# A minibinder for a colicin D immunity protein domain-containing protein

The target is a colicin D immunity protein domain-containing protein from Pasteurellaceae.

Target sequence: MTELLKLAIDFHNKKISVNEFQELYLDKWNGGTKGATQDEQNKEISIYYATECYNPNGIYLHNGEIDEVQLRKEIAEHLRELKLVD

Starting binder sequence: MTEDELEELAEELAEAFEENDFEELEELLDELAEEYGIKIAKFMTPKTVLVVIQDGGDAYLIYLRRDKDNGKVTVQFKKAFNPDKLLKLFQ

Computed backbone of the complex, before any changes:
């Protein structure tokens, strides 16, 4: 399990706020984790894009932007597909 | 870069990705970077492609994903909200 996926799990478990998660994830992701499996790399990329789409000002969403509810839903699904959460 | 240009590029990349033509994907991106003098970072797996484009002070993303259930490629593209956080991908 990569450090980025651990961060996503912490977010899923509400150990950090959505804005803390966005800051940390976008700062930490730099093309993928060395030694990650292909499935892990796919999910790291997918989570990166979803996190970049998150707009903390949820009432002014532009096309393609998501709020916290949608971000949590997408990240949970990605983590379930890796069998890291329920 | 205009929204129409981004959409057109995203659709061309999606067509190549759907056919698993990674050489065409690379060629399209190389031609774009050379012709318009823009910087491109690309992150590709068999199931997911992320393209990050830097154009001056703005950044753009193209996200292609192959659906595991039906094999269809979904295409999303946008102007980046956090362009400063994307600059490191070009260093």
């Amino acid at each position: 399990m990569t450090e980025l996926l651990k961060l996503a799990i912490d977010f899923h478990n509400k150990k950090i706020s959505v804005n803390e998660f966005q800051e940390l994830y976008l700062d930490k992701w730099n093309g993928g984790t060395k030694g990650a499996t292909q499935d892990e790399q796919n999910k790291e990329i997918s989570i990166y894009y979803a996190t970049e789409c998150y707009n903390p000002n949820g009432i002014y969403l532009h096309n393609g932007e998501i709020d916290e509810v949608q971000l949590r839903k997408e990240i949970a699904e990605h983590l379930r597909e890796l069998k890291l959460v329920d | 870069m205009t929204e129409d240009e981004l959409e057109e590029l995203a659709e061309e990349l999606a067509e190549a990705f759907e056919e698993n033509d990674f050489e065409e994907l690379e060629e399209l991106l190389d031609e774009l970077a050379e012709e318009y003098g823009i910087k491109i970072a690309k992150f590709m797996t068999p199931k997911t492609v992320l393209v990050v484009i830097q154009d001056g002070g703005d950044a753009y993303l193209i996200y292609l994903r192959r659906d595991k259930d039906n094999g269809k490629v979904t295409v999303q593209f946008k102007k980046a909200f956090n362009p400063d956080k994307l600059l490191k991908l070009f260093q």

All structures here are models, and every effect on binding is a prediction rather than a measurement.

## The third helix and the sheet

The first candidate, K85H, is predicted to leave binding about the same, so the starting design remains the baseline. In the binder's third helix, lysine forms salt bridges with target E23 and D27. Histidine gives these up, stays against target L26 and hydrogen-bonds to target E52, while binder K78 loses its salt bridge to that glutamate. The gains and losses appear to cancel.

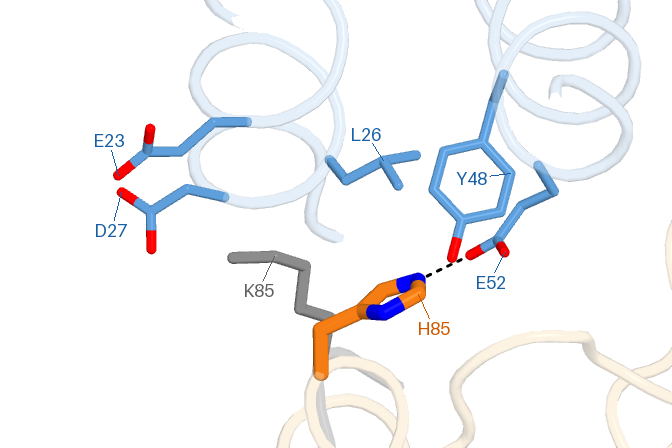
K85H near target E23, L26, D27 and E52, with the old side chain gray, the new one orange and target residues blue. These views use one predicted model apiece and draw its polar contacts as dashes; a bond that most other predictions lack is treated as absent in the text.

Together, F43S, Y63V and K78I are predicted to weaken binding greatly. These strand positions normally reach target W29 and G31, S46 and Y49, and Y49, E52 and C53, respectively. The changes remove two aromatic rings and a charge, but the candidate cannot be placed reliably on the target, so its contacts are unknown.

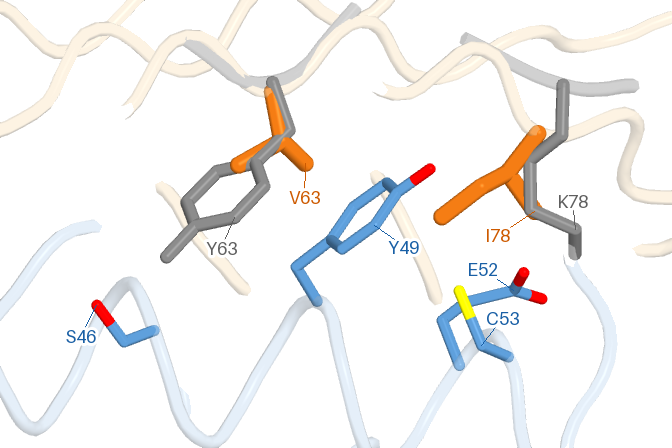
K78I and Y63V laid onto the baseline pose, beside target S46, Y49, E52 and C53.

F43S alone is expected to hurt. The first-strand phenylalanine rests against target W29 and G31. Serine still touches W29, reaches target I45 and hydrogen-bonds to the G31 backbone, but these contacts probably cannot replace a broad nonpolar ring.

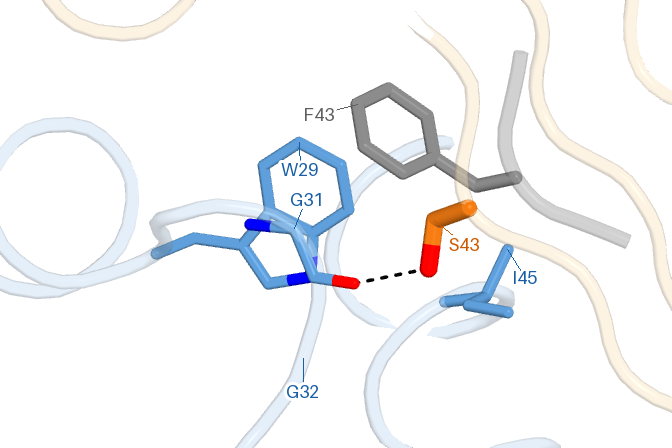
F43S with target W29, G31 and I45.

A candidate combining K68E, F77D and N82R is predicted to weaken binding sharply. In a binder loop, K68E turns a salt bridge with target E81 into a meeting of like charges. On the fourth strand, F77D loses a faint contact with target Y49. Loop residue 82 still touches target L26, but arginine lacks asparagine's hydrogen bonds to target E52. Any of these could contribute.

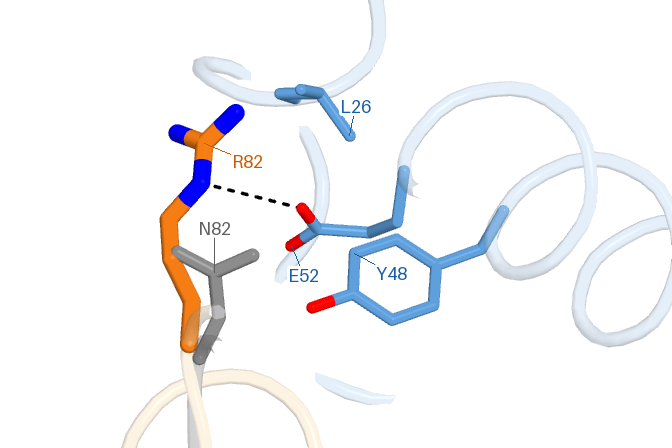
N82R near target L26, Y48 and E52, with the old binder laid onto the new pose.

L89R is expected to hurt badly. This third-helix leucine covers target W29 and N30, whereas arginine turns toward target L26 and forms a salt bridge with target E52. Binder K78 and F81 lose bonds to that same glutamate. The new ion pair seems a poor trade for the displaced bonds and the nonpolar cover over the tryptophan.

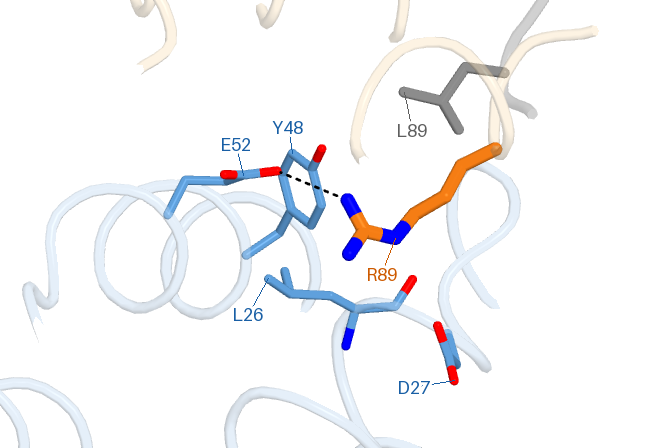
L89R near target L26, D27, Y48 and E52, with the old binder laid onto the new pose.

## Binder loops and strands around the central tyrosines

The model predicts much weaker binding for T48Y, F77Y and F81Y together. The second-strand Y48 of the binder touches target N42 as well as I45, and binder Y77 only grazes target Y49, as before. Binder Y81 stays against target N55 but loses the backbone hydrogen bond to target E52. Binder T45 and P46 also lose packing contacts, perhaps because the bulk at 48 pushes them away.

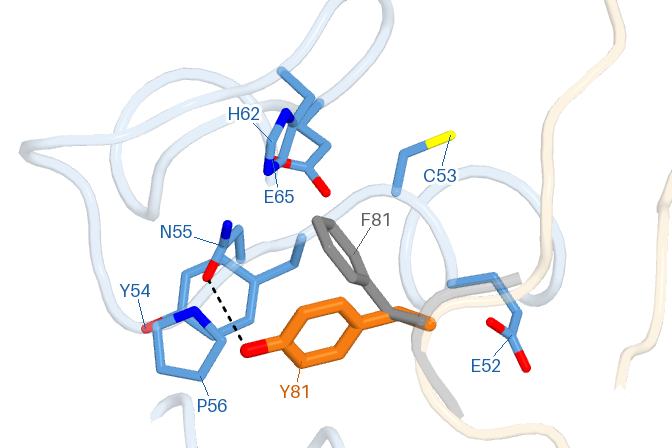
F81Y with target E52, Y54, N55 and E65.

F81R is predicted to strengthen binding and becomes the baseline. Like phenylalanine, arginine lies against target N55 and bonds through its backbone to target E52. It adds a hydrogen bond to the backbone of target Y54 and a salt bridge with target E65. A long, positive side chain appears to suit this polar, acidic loop, despite lost hydrogen bonds at binder T45 and K78.

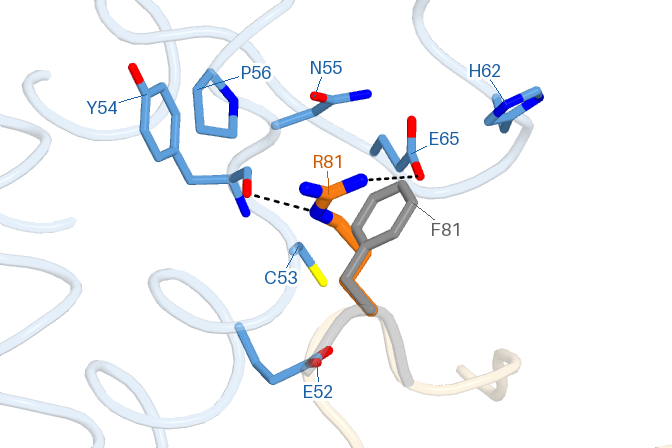
F81R with target E52, Y54, N55 and E65.

Combining L25A, F43D and Y63L is expected to hurt severely. Binder position 25, in the second helix, has no lasting target contact either way. Aspartate at 43 leaves target W29 and G31 and merely brushes target N42, while leucine at 63 keeps target Y49 but loses S46. The binder shifts, plausibly for want of the two rings, although an effect of L25A on the fold cannot be excluded.

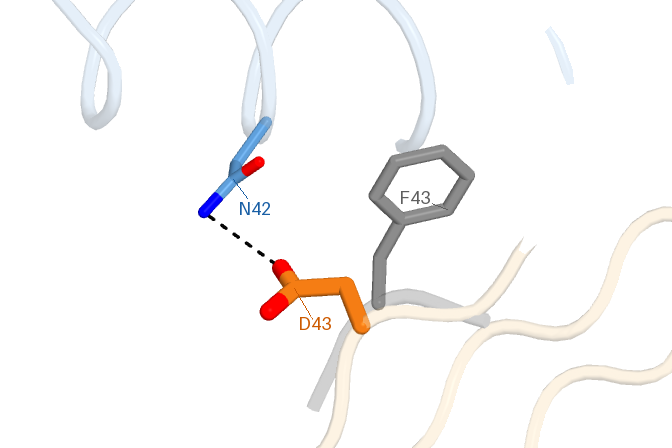
F43D near target N42, with the old binder laid onto the new pose.

K47E, Q76L and K85H together are expected to help, and all three enter the baseline. The loop change at 47 gives up a salt bridge with target D39. On the fourth strand, leucine replaces glutamine against target Y49, a reasonable nonpolar match for the ring, and binder F77 gains a backbone hydrogen bond to that tyrosine. Binder H85 again trades salt bridges for a hydrogen bond to target E52. Since K85H alone was neutral on the starting design, the gain may come from the other changes or from the combination.

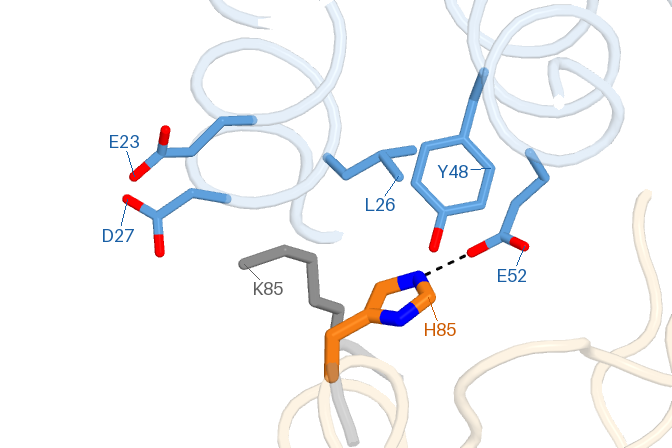
K85H with target E23, L26, D27 and E52.

With E47Q, R81K and L89F, predicted binding is essentially unchanged, and the baseline stands. Binder position 47 remains at the fringe. Lysine at 81 hydrogen-bonds to target N55 but loses arginine's links to target Y54 and E65. Phenylalanine at 89 keeps target W29 and N30 covered and also reaches target Y48. A loss at one site may hide a gain at another.

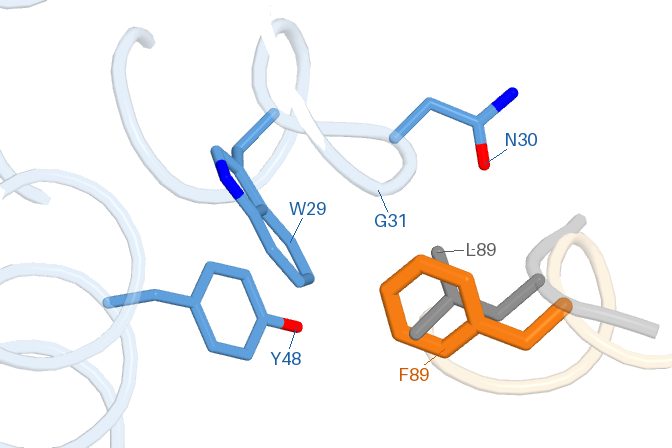
L89F with target W29, N30 and Y48.

## The sheet against the target helix

T45L is expected neither to help nor to hurt, and is not kept. The first-strand threonine hydrogen-bonds to target N42, while leucine nestles against target Q41, N42 and I45. Added packing apparently offsets the lost bond.

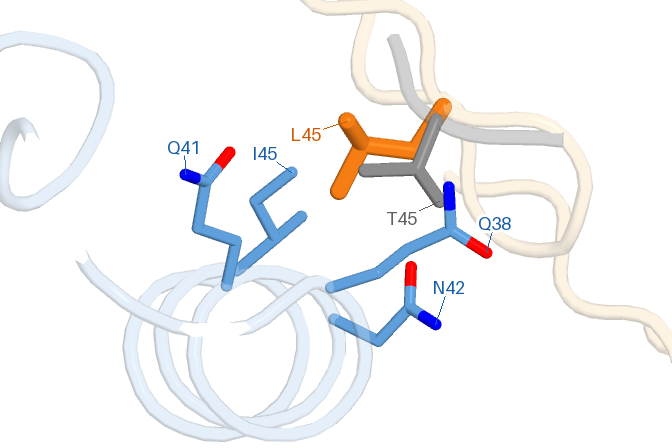
T45L with target Q41, N42 and I45.

Y63F is predicted to weaken binding. The third-strand ring still lies against target S46 and Y49 and now touches target I45, but without a hydroxyl it cannot hydrogen-bond to S46. Because only that group is removed, the result suggests that the bond matters in its own right.

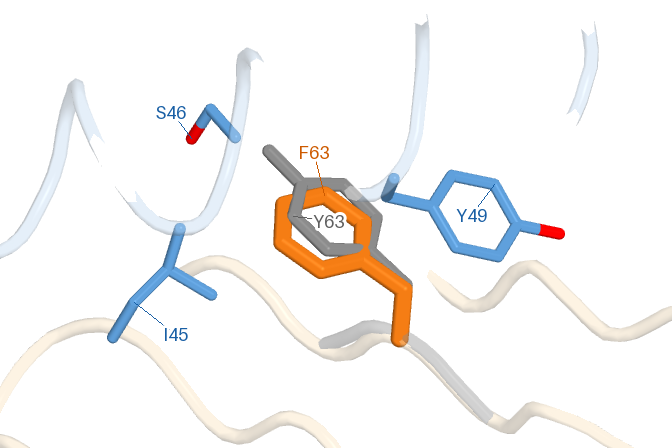
Y63F with target I45, S46 and Y49.

A large loss of binding is predicted for E3P, R65L and F77I. Binder E3, in the first helix, and R65, on the third strand, lose only glancing contacts with target N63 and S46. Isoleucine at 77 loses the backbone hydrogen bond to target Y49. These contacts hardly explain so large a drop, and the changes may also disturb the binder's own structure.

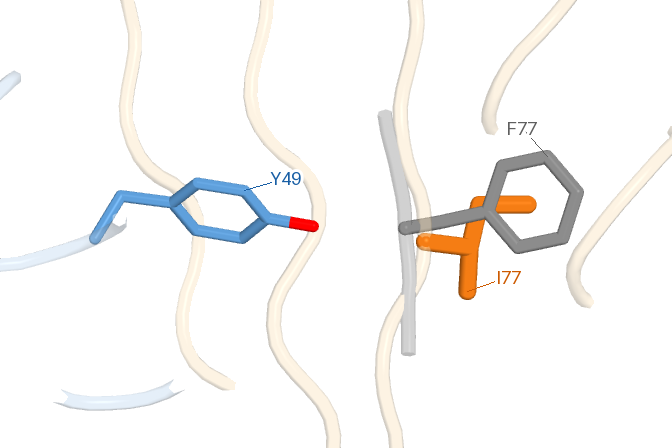
F77I beside target Y49.

L50V, L61F and L76I, on three strands of the sheet, are together expected to hurt considerably. The shorter valine leaves target W29 and Y48 for I45. The larger phenylalanine loses target E52 and spreads over target I45, Y48 and Y49, while isoleucine stays on Y49. The binder shifts, and its F43 comes off target W29 and G31. Side-chain shape seems to matter here even when everything stays nonpolar.

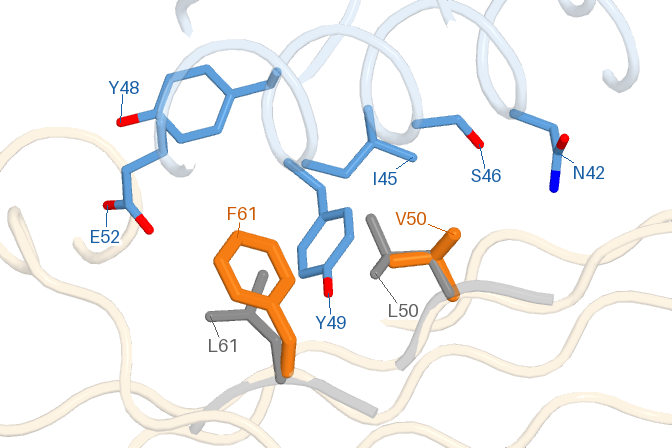
L61F and L50V near target I45, Y48, Y49 and E52, with the old binder laid onto the new pose.

## The first helix and the binding face

D4E is predicted to make no real difference and is not adopted. Neither acidic side chain at this first-helix position keeps contact with the target.

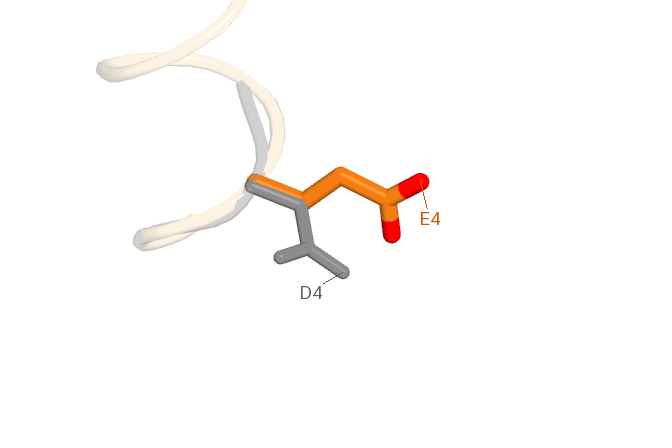
D4E, with no target residue close enough to be drawn.

The combination of T48I, Y63A and L86D is predicted to weaken binding drastically. Isoleucine at 48 loses threonine's hydrogen bond to target N42 and moves to target S46. Alanine at 63 scarcely reaches target Y49. In the third helix, aspartate hydrogen-bonds to target Y48 where leucine gave nonpolar contact. The binder adopts a different pose, and no single change can be blamed.

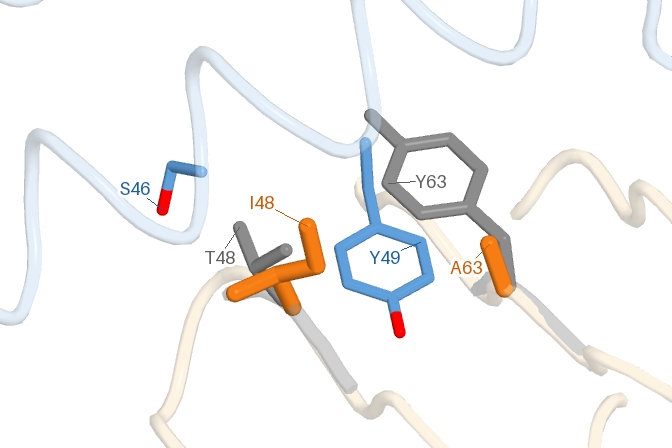
T48I and Y63A near target S46 and Y49, with the old binder laid onto the new pose.

## What the target asks of a binder

The best design carries K47E, Q76L, F81R and K85H. It is predicted to bind far more strongly than the starting design, with a confidently modeled interface.

Final binder sequence: MTEDELEELAEELAEAFEENDFEELEELLDELAEEYGIKIAKFMTPETVLVVIQDGGDAYLIYLRRDKDNGKVTVLFKKARNPDHLLKLFQ

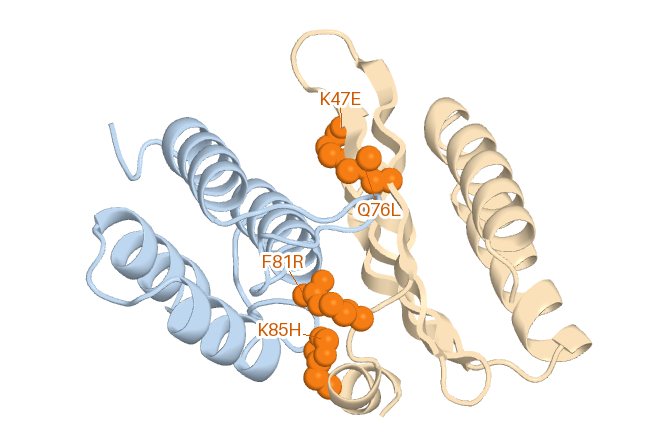
The final complex, with the target pale blue, the binder pale orange and side chains that differ from the start as orange spheres.

The predictions favor nonpolar cover for the target's aromatic residues: binder F43, L50 and L89 around W29, binder L50 and L86 against Y48, and binder L61, Y63 and L76 against Y49. Single changes support a ring at 43, a tyrosine at 63 that bonds to target S46, and leucine over arginine at 89, where phenylalanine may also fit.

Around this core, the models favor well-placed polar groups. Arginine at binder 81 reaches target Y54 and E65, binder T48 bonds to target N42, and binder K88 bonds to the backbone of target L26, D27 and W29. Binder position 45 accepts threonine or leucine, and 85 accepts lysine or histidine, so not every hydrogen bond or salt bridge is needed.

The predictions argue against shrinking the rings at 43 and 63, putting charge in place of the leucine over target W29, or reshaping the sheet's leucines all at once.